# Side-chain swaps in a minibinder against HPr

The target was the phosphocarrier protein HPr from *Kineothrix alysoides*. Its binding site comprised the edge of a β-strand, the helix beside it and the adjoining loops.

Target sequence: MFESPAGQLVRKALTYASAISVSVNDRFGNAKRILSVMALGLAAGDEVLVEAEGPDEARAVVDLAEFFKNNL

Starting minibinder, 74 residues: MSELERELVRLIEEAKRERDPERRREYKRRIQEVARRLGYDVEFVNPGDESGREYLILEVESRGMPIHIYHILR

Computed backbone of the complex, before any changes:
Amino acid sequence: MFESPAGQLVRKALTYASAISVSVNDRFGNAKRILSVMALGLAAGDEVLVEAEGPDEARAVVDLAEFFKNNL
Amino acid sequence: MSELERELVRLIEEAKRERDPERRREYKRRIQEVARRLGYDVEFVNPGDESGREYLILEVESRGMPIHIYHILR
């Protein structure tokens, strides 16, 4: 079974208690909402801004850094 | 999660909690060292505004293109 990069990001984001925002090319979205992530239009080579705020924000940021490194 | 990644997380959490400016700077230096071993660069940005916020910018190289990940350190 193959899951899209947007679906993978959302599933990973849902494992954290922190609020997670992702921005690409002046578009931003809630990383826990599949429609928001799909609207971002993530592509290889895009500059991505990630913000995490909450009790596990440091872990979320480091994990998401690895996710983007391995999947874009 | 690798041991080095866990160390990075721990250092970020410690820096966020540290109130002593000298000790906080030491944590920030250590964060940069550990992140570099993981292939990331780190910058600390203080906008110098009324919020008092400090941001950690984690730059991740992906296929030769940098990805910037911002974390509110304050």

The binder's third strand paired with the target strand spanning Val48 to Ala52, while its first helix lay against the target helix spanning Glu57 to Lys69. All structures and outcomes here were computed, not measured, and real binding may differ. Each design was made from, and compared with, the best one so far, called the baseline.

## Ile67→Val/Ile69→Met

In the binder's third strand, Ile67 touched target Val48 and Phe68, and Ile69 touched target Val50, Val61 and Ala65. With both swaps, the binder was predicted to hold the target about as firmly, and the baseline stayed.

The shorter Val67 kept only target Phe68, whereas Met69 added target Leu64 and Phe68. Both positions remained hydrophobic, and the gain may have offset the loss.

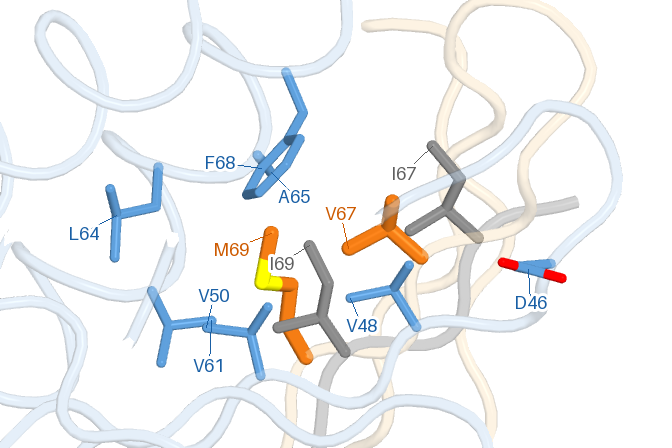
Binder swaps Ile67→Val/Ile69→Met near target Val48, Val50, Val61 and Phe68, with old side chains in gray, new ones in orange and target residues in blue. Here and below, any dashes link polar atoms that lie close in one sampled model; the description keeps to bonds found in a majority of the models.

## Lys16→Glu/Glu61→Gln

Lys16, in the binder's first helix, formed a salt bridge with target Glu57, while Glu61 in its second strand grazed target Lys69. Predicted binding went down, and the swaps were dropped.

Gln61 stayed peripheral, but Glu16 put a negative charge beside target Glu57. Turning attraction into repulsion was the likely cost, despite a new bridge from binder Arg74 to the same glutamate.

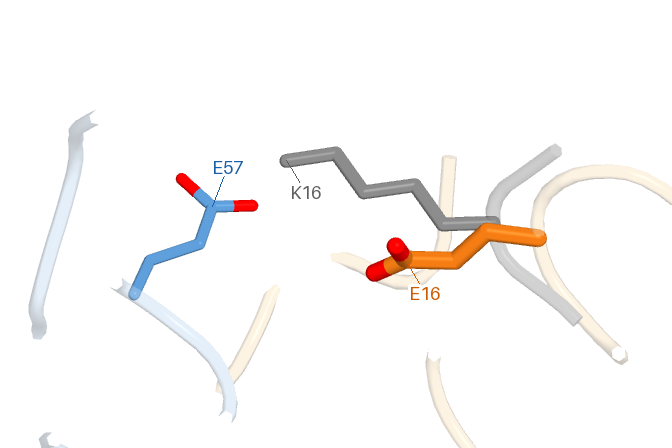
Binder swap Lys16→Glu beside target Glu57.

## Lys16→Arg/Tyr40→Arg

Arginine replaced both binder Lys16, the partner of target Glu57, and Tyr40, a loop residue resting on target Ala65. Engagement was expected to be impaired, so the baseline stood.

Arg16 preserved the salt bridge. Arg40 bridged to target Glu66 and hydrogen-bonded to the backbone of target Val62, but binder Leu38 lost its backbone hydrogen bond to target Lys69. The new polar contacts may not have repaid the loss of that bond and the aromatic packing.

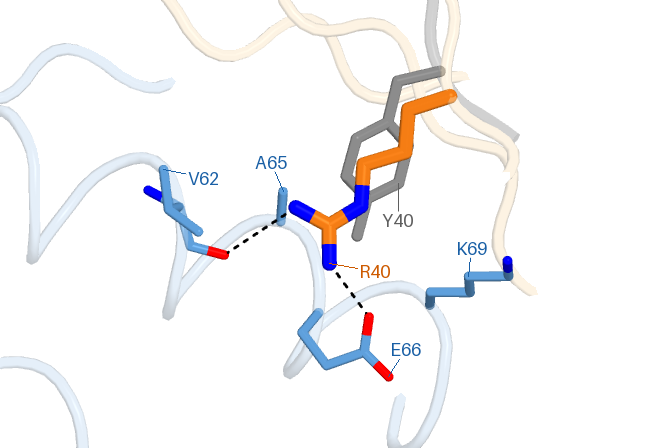
Binder swap Tyr40→Arg among target Val62, Ala65, Glu66 and Lys69.

## Glu13→Lys/Ile69→Ala

Glu13, in the binder's first helix, lay against target Ala58, and Ile69 sat among target Val50, Val61 and Ala65. The pair was computed to be strongly unfavorable for binding and was discarded.

The binder could not be placed reliably, so its new contacts were unknown. Alanine plausibly left a hole between the target's strand and helix, though the charge reversal may also have contributed.

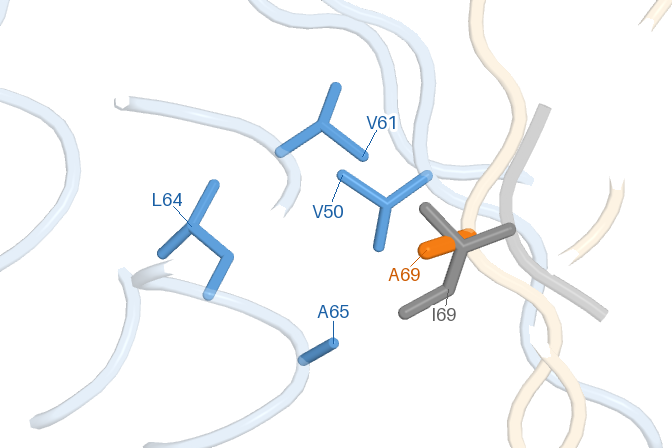
Binder swap Ile69→Ala with target Val50, Val61, Leu64 and Ala65.

## Leu8→Phe/Leu58→Asp

Leu8, in the binder's first helix, met target Val62, while Leu58 in its second strand brushed target Val61 and Ala65. Modelled binding after these swaps was sharply reduced, and neither was kept.

No dependable arrangement emerged. The phenyl ring may have crowded the helices, or aspartate may have carried a charge into hydrophobic surroundings, where shedding water is costly.

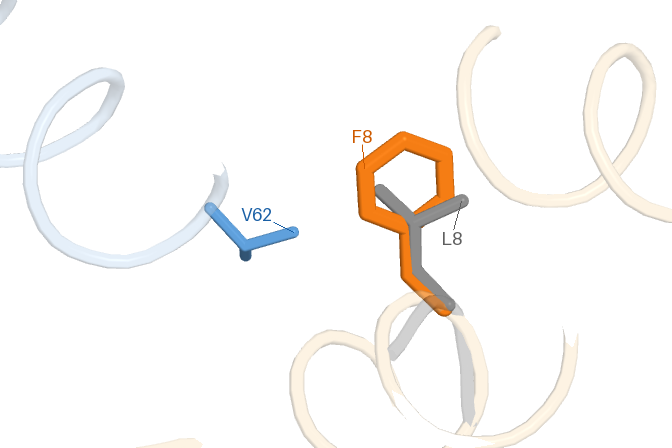
Binder swap Leu8→Phe near target Val62, with the variant laid onto the earlier design's pose.

## Met1→Tyr/Glu13→Arg

The binder's N-terminal Met1 leaned on target Arg59, and its Glu13 on target Ala58. With these swaps, the binder held the target less firmly in the prediction, leaving the baseline in place.

Tyr1 found no lasting contact, and Arg13 only skimmed target Ala58 and Arg59. Lost packing, or a positive charge near the target's arginine, could explain the decline.

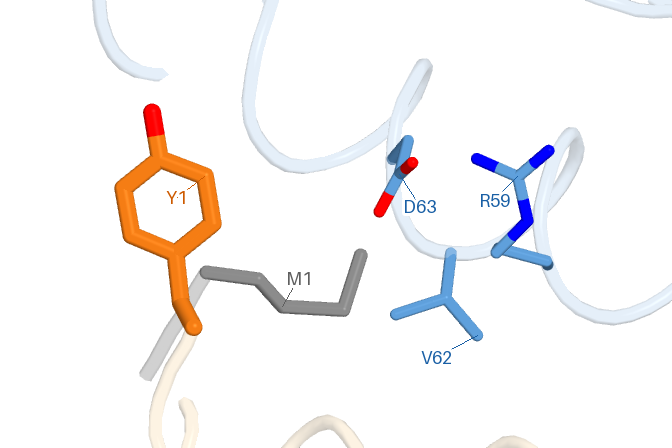
Binder swap Met1→Tyr with target Arg59, Val62 and Asp63.

## Leu8→Lys/Lys16→Glu

Both swaps fell in the binder's first helix, where Leu8 covered target Val62 and Lys16 paired with target Glu57. Predicted binding went down steeply, and the design was set aside.

The complex was too uncertain to interpret. Lys16→Glu had appeared in a milder loss earlier, which suggested that putting a charge at hydrophobic position 8 did additional harm.

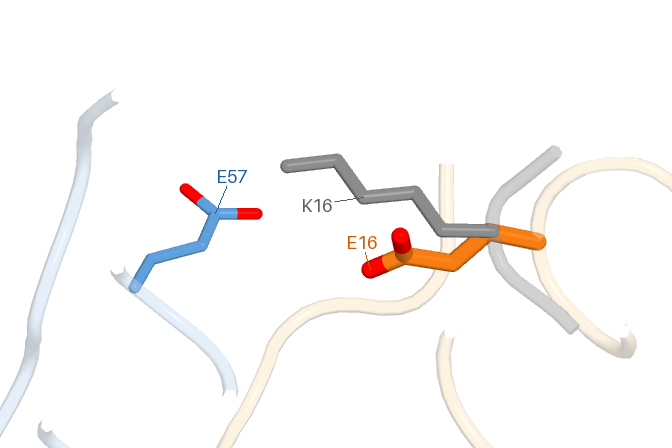
Binder swap Lys16→Glu and target Glu57.

## Met1→Val/Glu5→Asp

Binder Met1 touched target Arg59, and Glu5 in the first helix lay on target Val62, near the like-charged target Glu66. Engagement was expected to be roughly preserved, and the baseline did not change.

Val1 only grazed target Glu66, while Asp5 retained both the packing and the unfavorable charge pairing. The methionine contact therefore seemed dispensable.

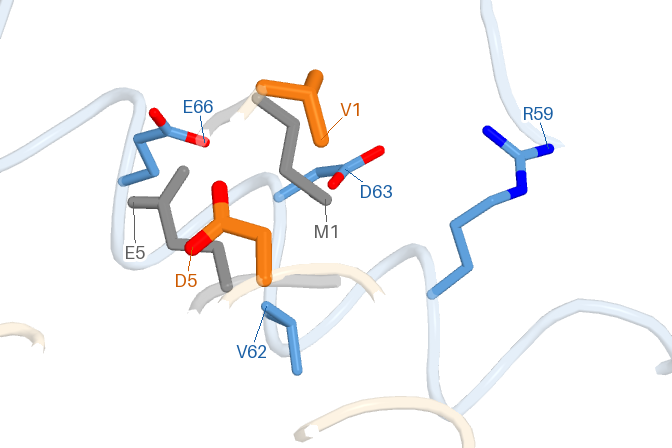
Binder swaps Met1→Val/Glu5→Asp near target Arg59, Val62, Asp63 and Glu66.

## Val9→Ala/Val60→Asn

Val9, in the binder's first helix, nestled against target Ala58, Arg59 and Val62. Its second-strand Val60 touched target Ala65 and Lys69. The swaps had essentially no computed effect on binding and were not carried forward.

The binder shifted, with Ala9 keeping target Ala58 and Arg59, and Asn60 keeping target Lys69. New packing, including binder Tyr40 on target Glu66, may have compensated for the contacts given up.

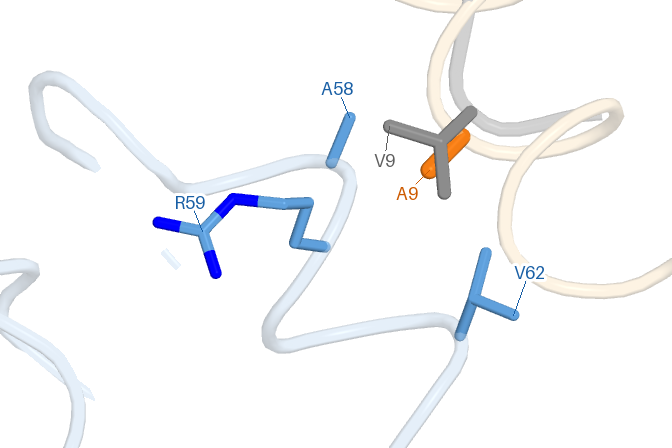
Binder swap Val9→Ala facing target Ala58, Arg59 and Val62.

## Met65→Lys/Tyr70→Asn

In the binder's third strand, Met65 touched target Gly45, while Tyr70 lay over target Leu49 and shared a backbone hydrogen bond with target Val50. Modelled binding was about unchanged, so the baseline remained.

Lys65 and Asn70 kept those same contacts. Strand pairing uses main-chain atoms, which probably explains the tolerance for such different side chains.

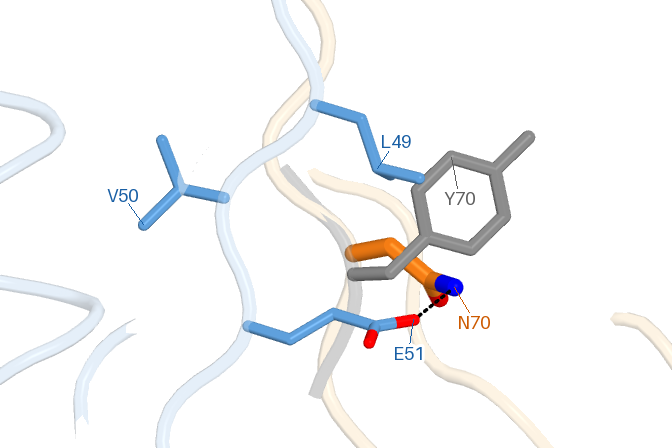
Binder swap Tyr70→Asn alongside target Leu49, Val50 and Glu51.

## Leu8→Ile/Val9→Glu

Binder Leu8 and Val9 both contacted target Val62, with Val9 also reaching target Ala58 and Arg59. With the swaps, the binder was predicted to hold the target far less firmly, and both were rejected.

No trustworthy placement was found. Glutamate may have been too long and polar for a site that had accepted alanine, although β-branched isoleucine could also have disturbed the helix packing.

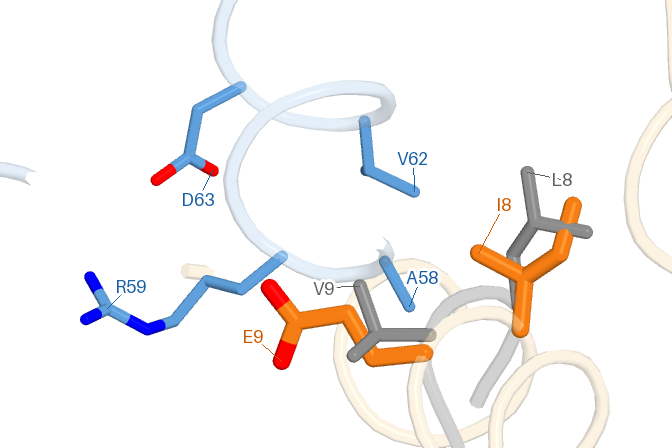
Binder swaps Leu8→Ile/Val9→Glu with target Ala58, Arg59, Val62 and Asp63.

## Ile67→Met/His71→Phe

Along the binder's third strand, Ile67 met target Val48 and Phe68, and His71 met target Glu57 and Val61. Predicted binding stayed about level, and the baseline was retained.

Met67 touched target Phe68 and Leu72, while Phe71 kept only target Val61. The swaps seemed to redistribute hydrophobic contact without a net benefit.

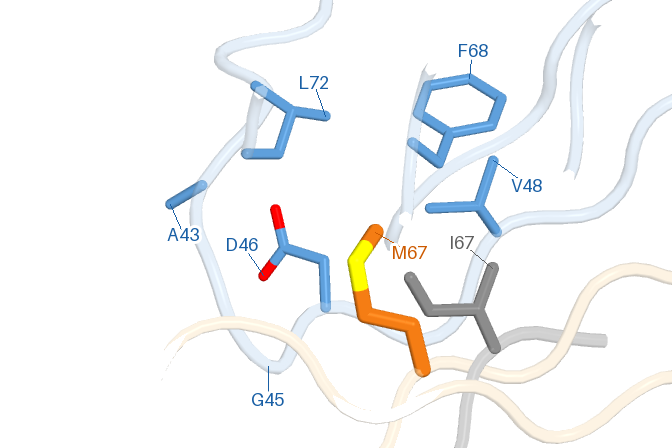
Binder swap Ile67→Met among target Gly45, Val48, Phe68 and Leu72.

## Glu61→Pro/Ser62→Asp

In the binder's second strand, Glu61 lightly brushed target Lys69, and Ser62 hydrogen-bonded to the backbone of target Leu72. Engagement was expected to be largely preserved, and the swaps were not adopted.

Neither new residue held a stable contact with the target. The serine's hydrogen bond apparently contributed little, perhaps because water could serve the same role.

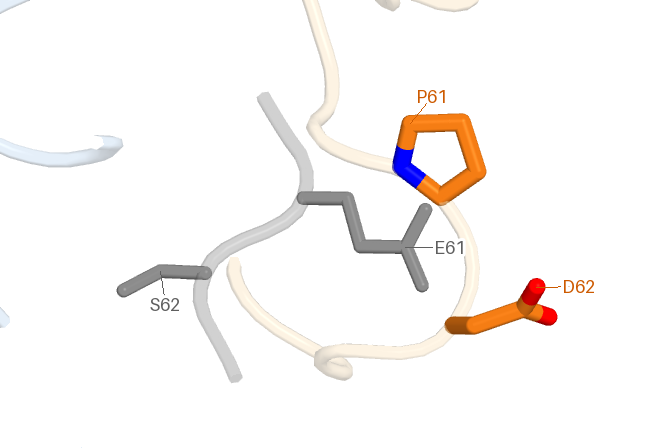
Binder swaps Glu61→Pro/Ser62→Asp, with the old binder laid onto the new pose and no target residue near enough to draw.

## Tyr40→Lys/Arg63→Ile

These swaps lay in binder loops, where Tyr40 rested on target Ala65 and Arg63 just reached target Leu72. They were computed to be unfavorable for binding and were dropped.

The binder moved, and Ile63 settled against target Leu72. Lys40 gained a salt bridge to target Glu66 but approached the positive target Lys69. As with arginine earlier, a charge pair seemed a poor substitute for the tyrosine ring, though neither design isolated that swap.

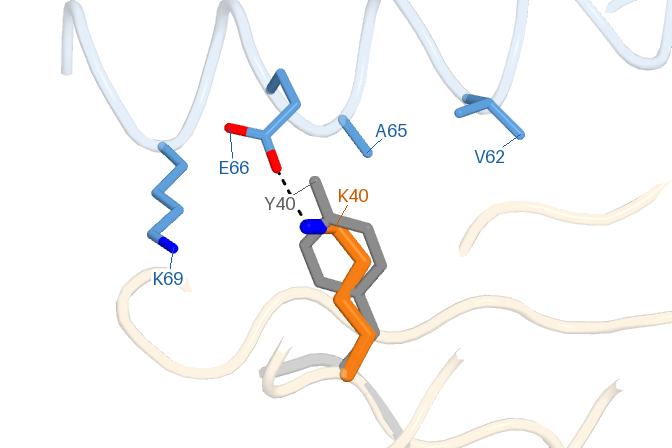
Binder swap Tyr40→Lys near target Val62, Ala65, Glu66 and Lys69.

## Val9→Phe/Leu38→Ala

Binder Val9 sat against target Ala58, Arg59 and Val62, while Leu38 in the second helix made a backbone hydrogen bond to target Lys69. Modelled binding was greatly reduced, and the baseline stood.

The binder's position was too doubtful to assign contacts. Phenylalanine probably overfilled the space between the helices, though trimming Leu38 might also have loosened the binder's own fold.

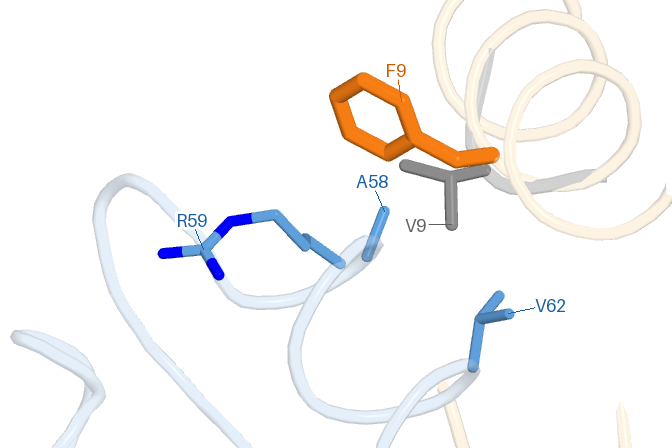
Binder swap Val9→Phe with target Ala58, Arg59 and Val62.

## Ser62→Val/His71→Val

Binder Ser62 hydrogen-bonded to the backbone of target Leu72, and His71 lay against target Glu57 and Val61. With two valines, the binder was predicted to hold the target more firmly, and this design became the baseline.

Binder Val62 now packed against target Leu72, and Val71 kept both of the histidine's partners. Binder Leu58 also closed onto target Val61 and Val62, and binder Gly64 gained a backbone hydrogen bond with target Gly45. Valine is hydrophobic and favors β-strands, so it may have helped seat the sheet, but neither swap could be credited alone.

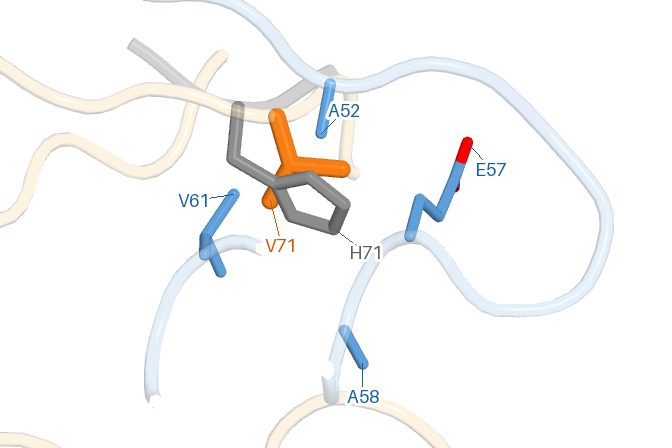
Binder swap His71→Val among target Ala52, Glu57, Ala58 and Val61.

## Glu5→Met/Glu13→Asp

In the new baseline, binder Glu5 touched target Val62 close to target Glu66, and Glu13 touched target Ala58. Predicted binding went down, so both glutamates stayed.

Met5 removed the like-charge pairing and lay against target Val62 and Glu66, while Asp13 scarcely reached target Ala58. The contacts did not clearly explain the loss. Aspartate's shorter reach and poorer fit to helices may have outweighed any gain.

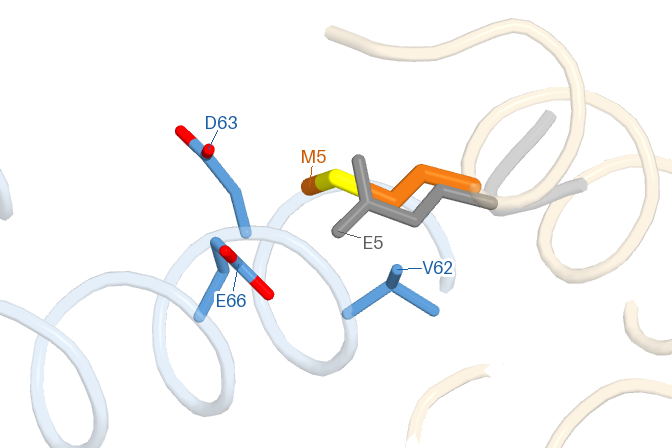
Binder swap Glu5→Met beside target Val62, Asp63 and Glu66.

## Glu3→Ala/Val60→Leu

Glu3, in the binder's first helix, had no persistent target contact, and Val60 by now only grazed target Ala65 and Lys69. Engagement was expected to be enhanced, and both swaps entered the baseline.

The longer Leu60 packed against target Lys69, plausibly using the hydrocarbon part of the lysine. Ala3 also lacked a steady contact but may have stabilized the helix, so either swap could have contributed.

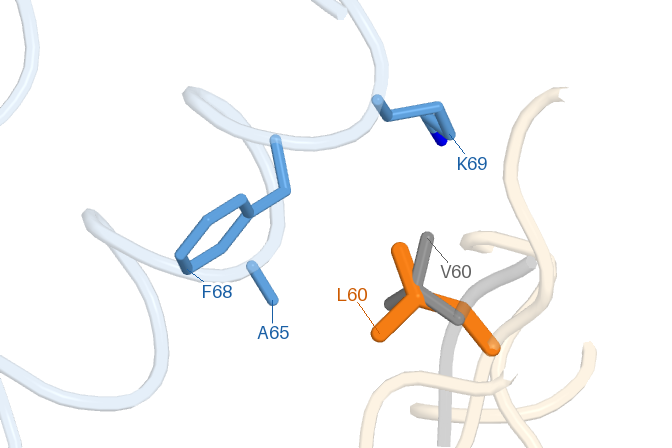
Binder swap Val60→Leu near target Ala65, Phe68 and Lys69.

## Glu3→Ala/Val60→Leu/Ser62→Val/His71→Val

The best design carried these four swaps. It was predicted to bind far better than the starting design, with a confidently modelled interface.

Final sequence: MSALERELVRLIEEAKRERDPERRREYKRRIQEVARRLGYDVEFVNPGDESGREYLILELEVRGMPIHIYVILR

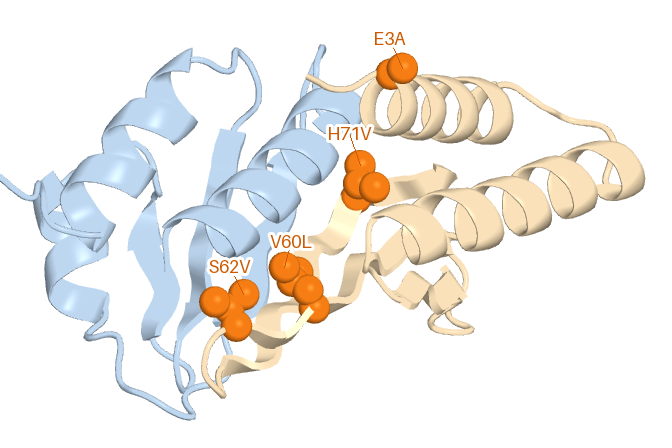
The whole final complex, with the target in pale blue, the binder in pale orange and side chains that differ from the start as orange spheres.

## What this target wants from a binder

The predictions favored a strand that paired with the backbone of target Val48, Val50 and Ala52, here through binder Pro66, His68 and Tyr70. Between these, binder positions 67 and 69 supplied hydrophobic packing. Position 67 accepted isoleucine, valine or methionine, and position 69 isoleucine or methionine. Positions 65 and 70 tolerated polar replacements.

Against the target helix, the predictions favored binder Leu8 on target Val62, a small residue at position 9, Lys16 opposite target Glu57, and Tyr40 on target Ala65. The improved designs added aliphatic side chains to the binder's sheet: Leu60 against target Lys69, Val62 against target Leu72, and Val71 against target Glu57 and Val61.

The largest predicted losses accompanied replacing binder Leu8, bulk or charge at position 9, aspartate at 58 and alanine at 69. Designs with an acid at 16, a basic residue at 40 or a replacement for Glu13 also fared worse. Because every swap came paired with another, these are changes to avoid provisionally, with the best support where losses recurred at one position.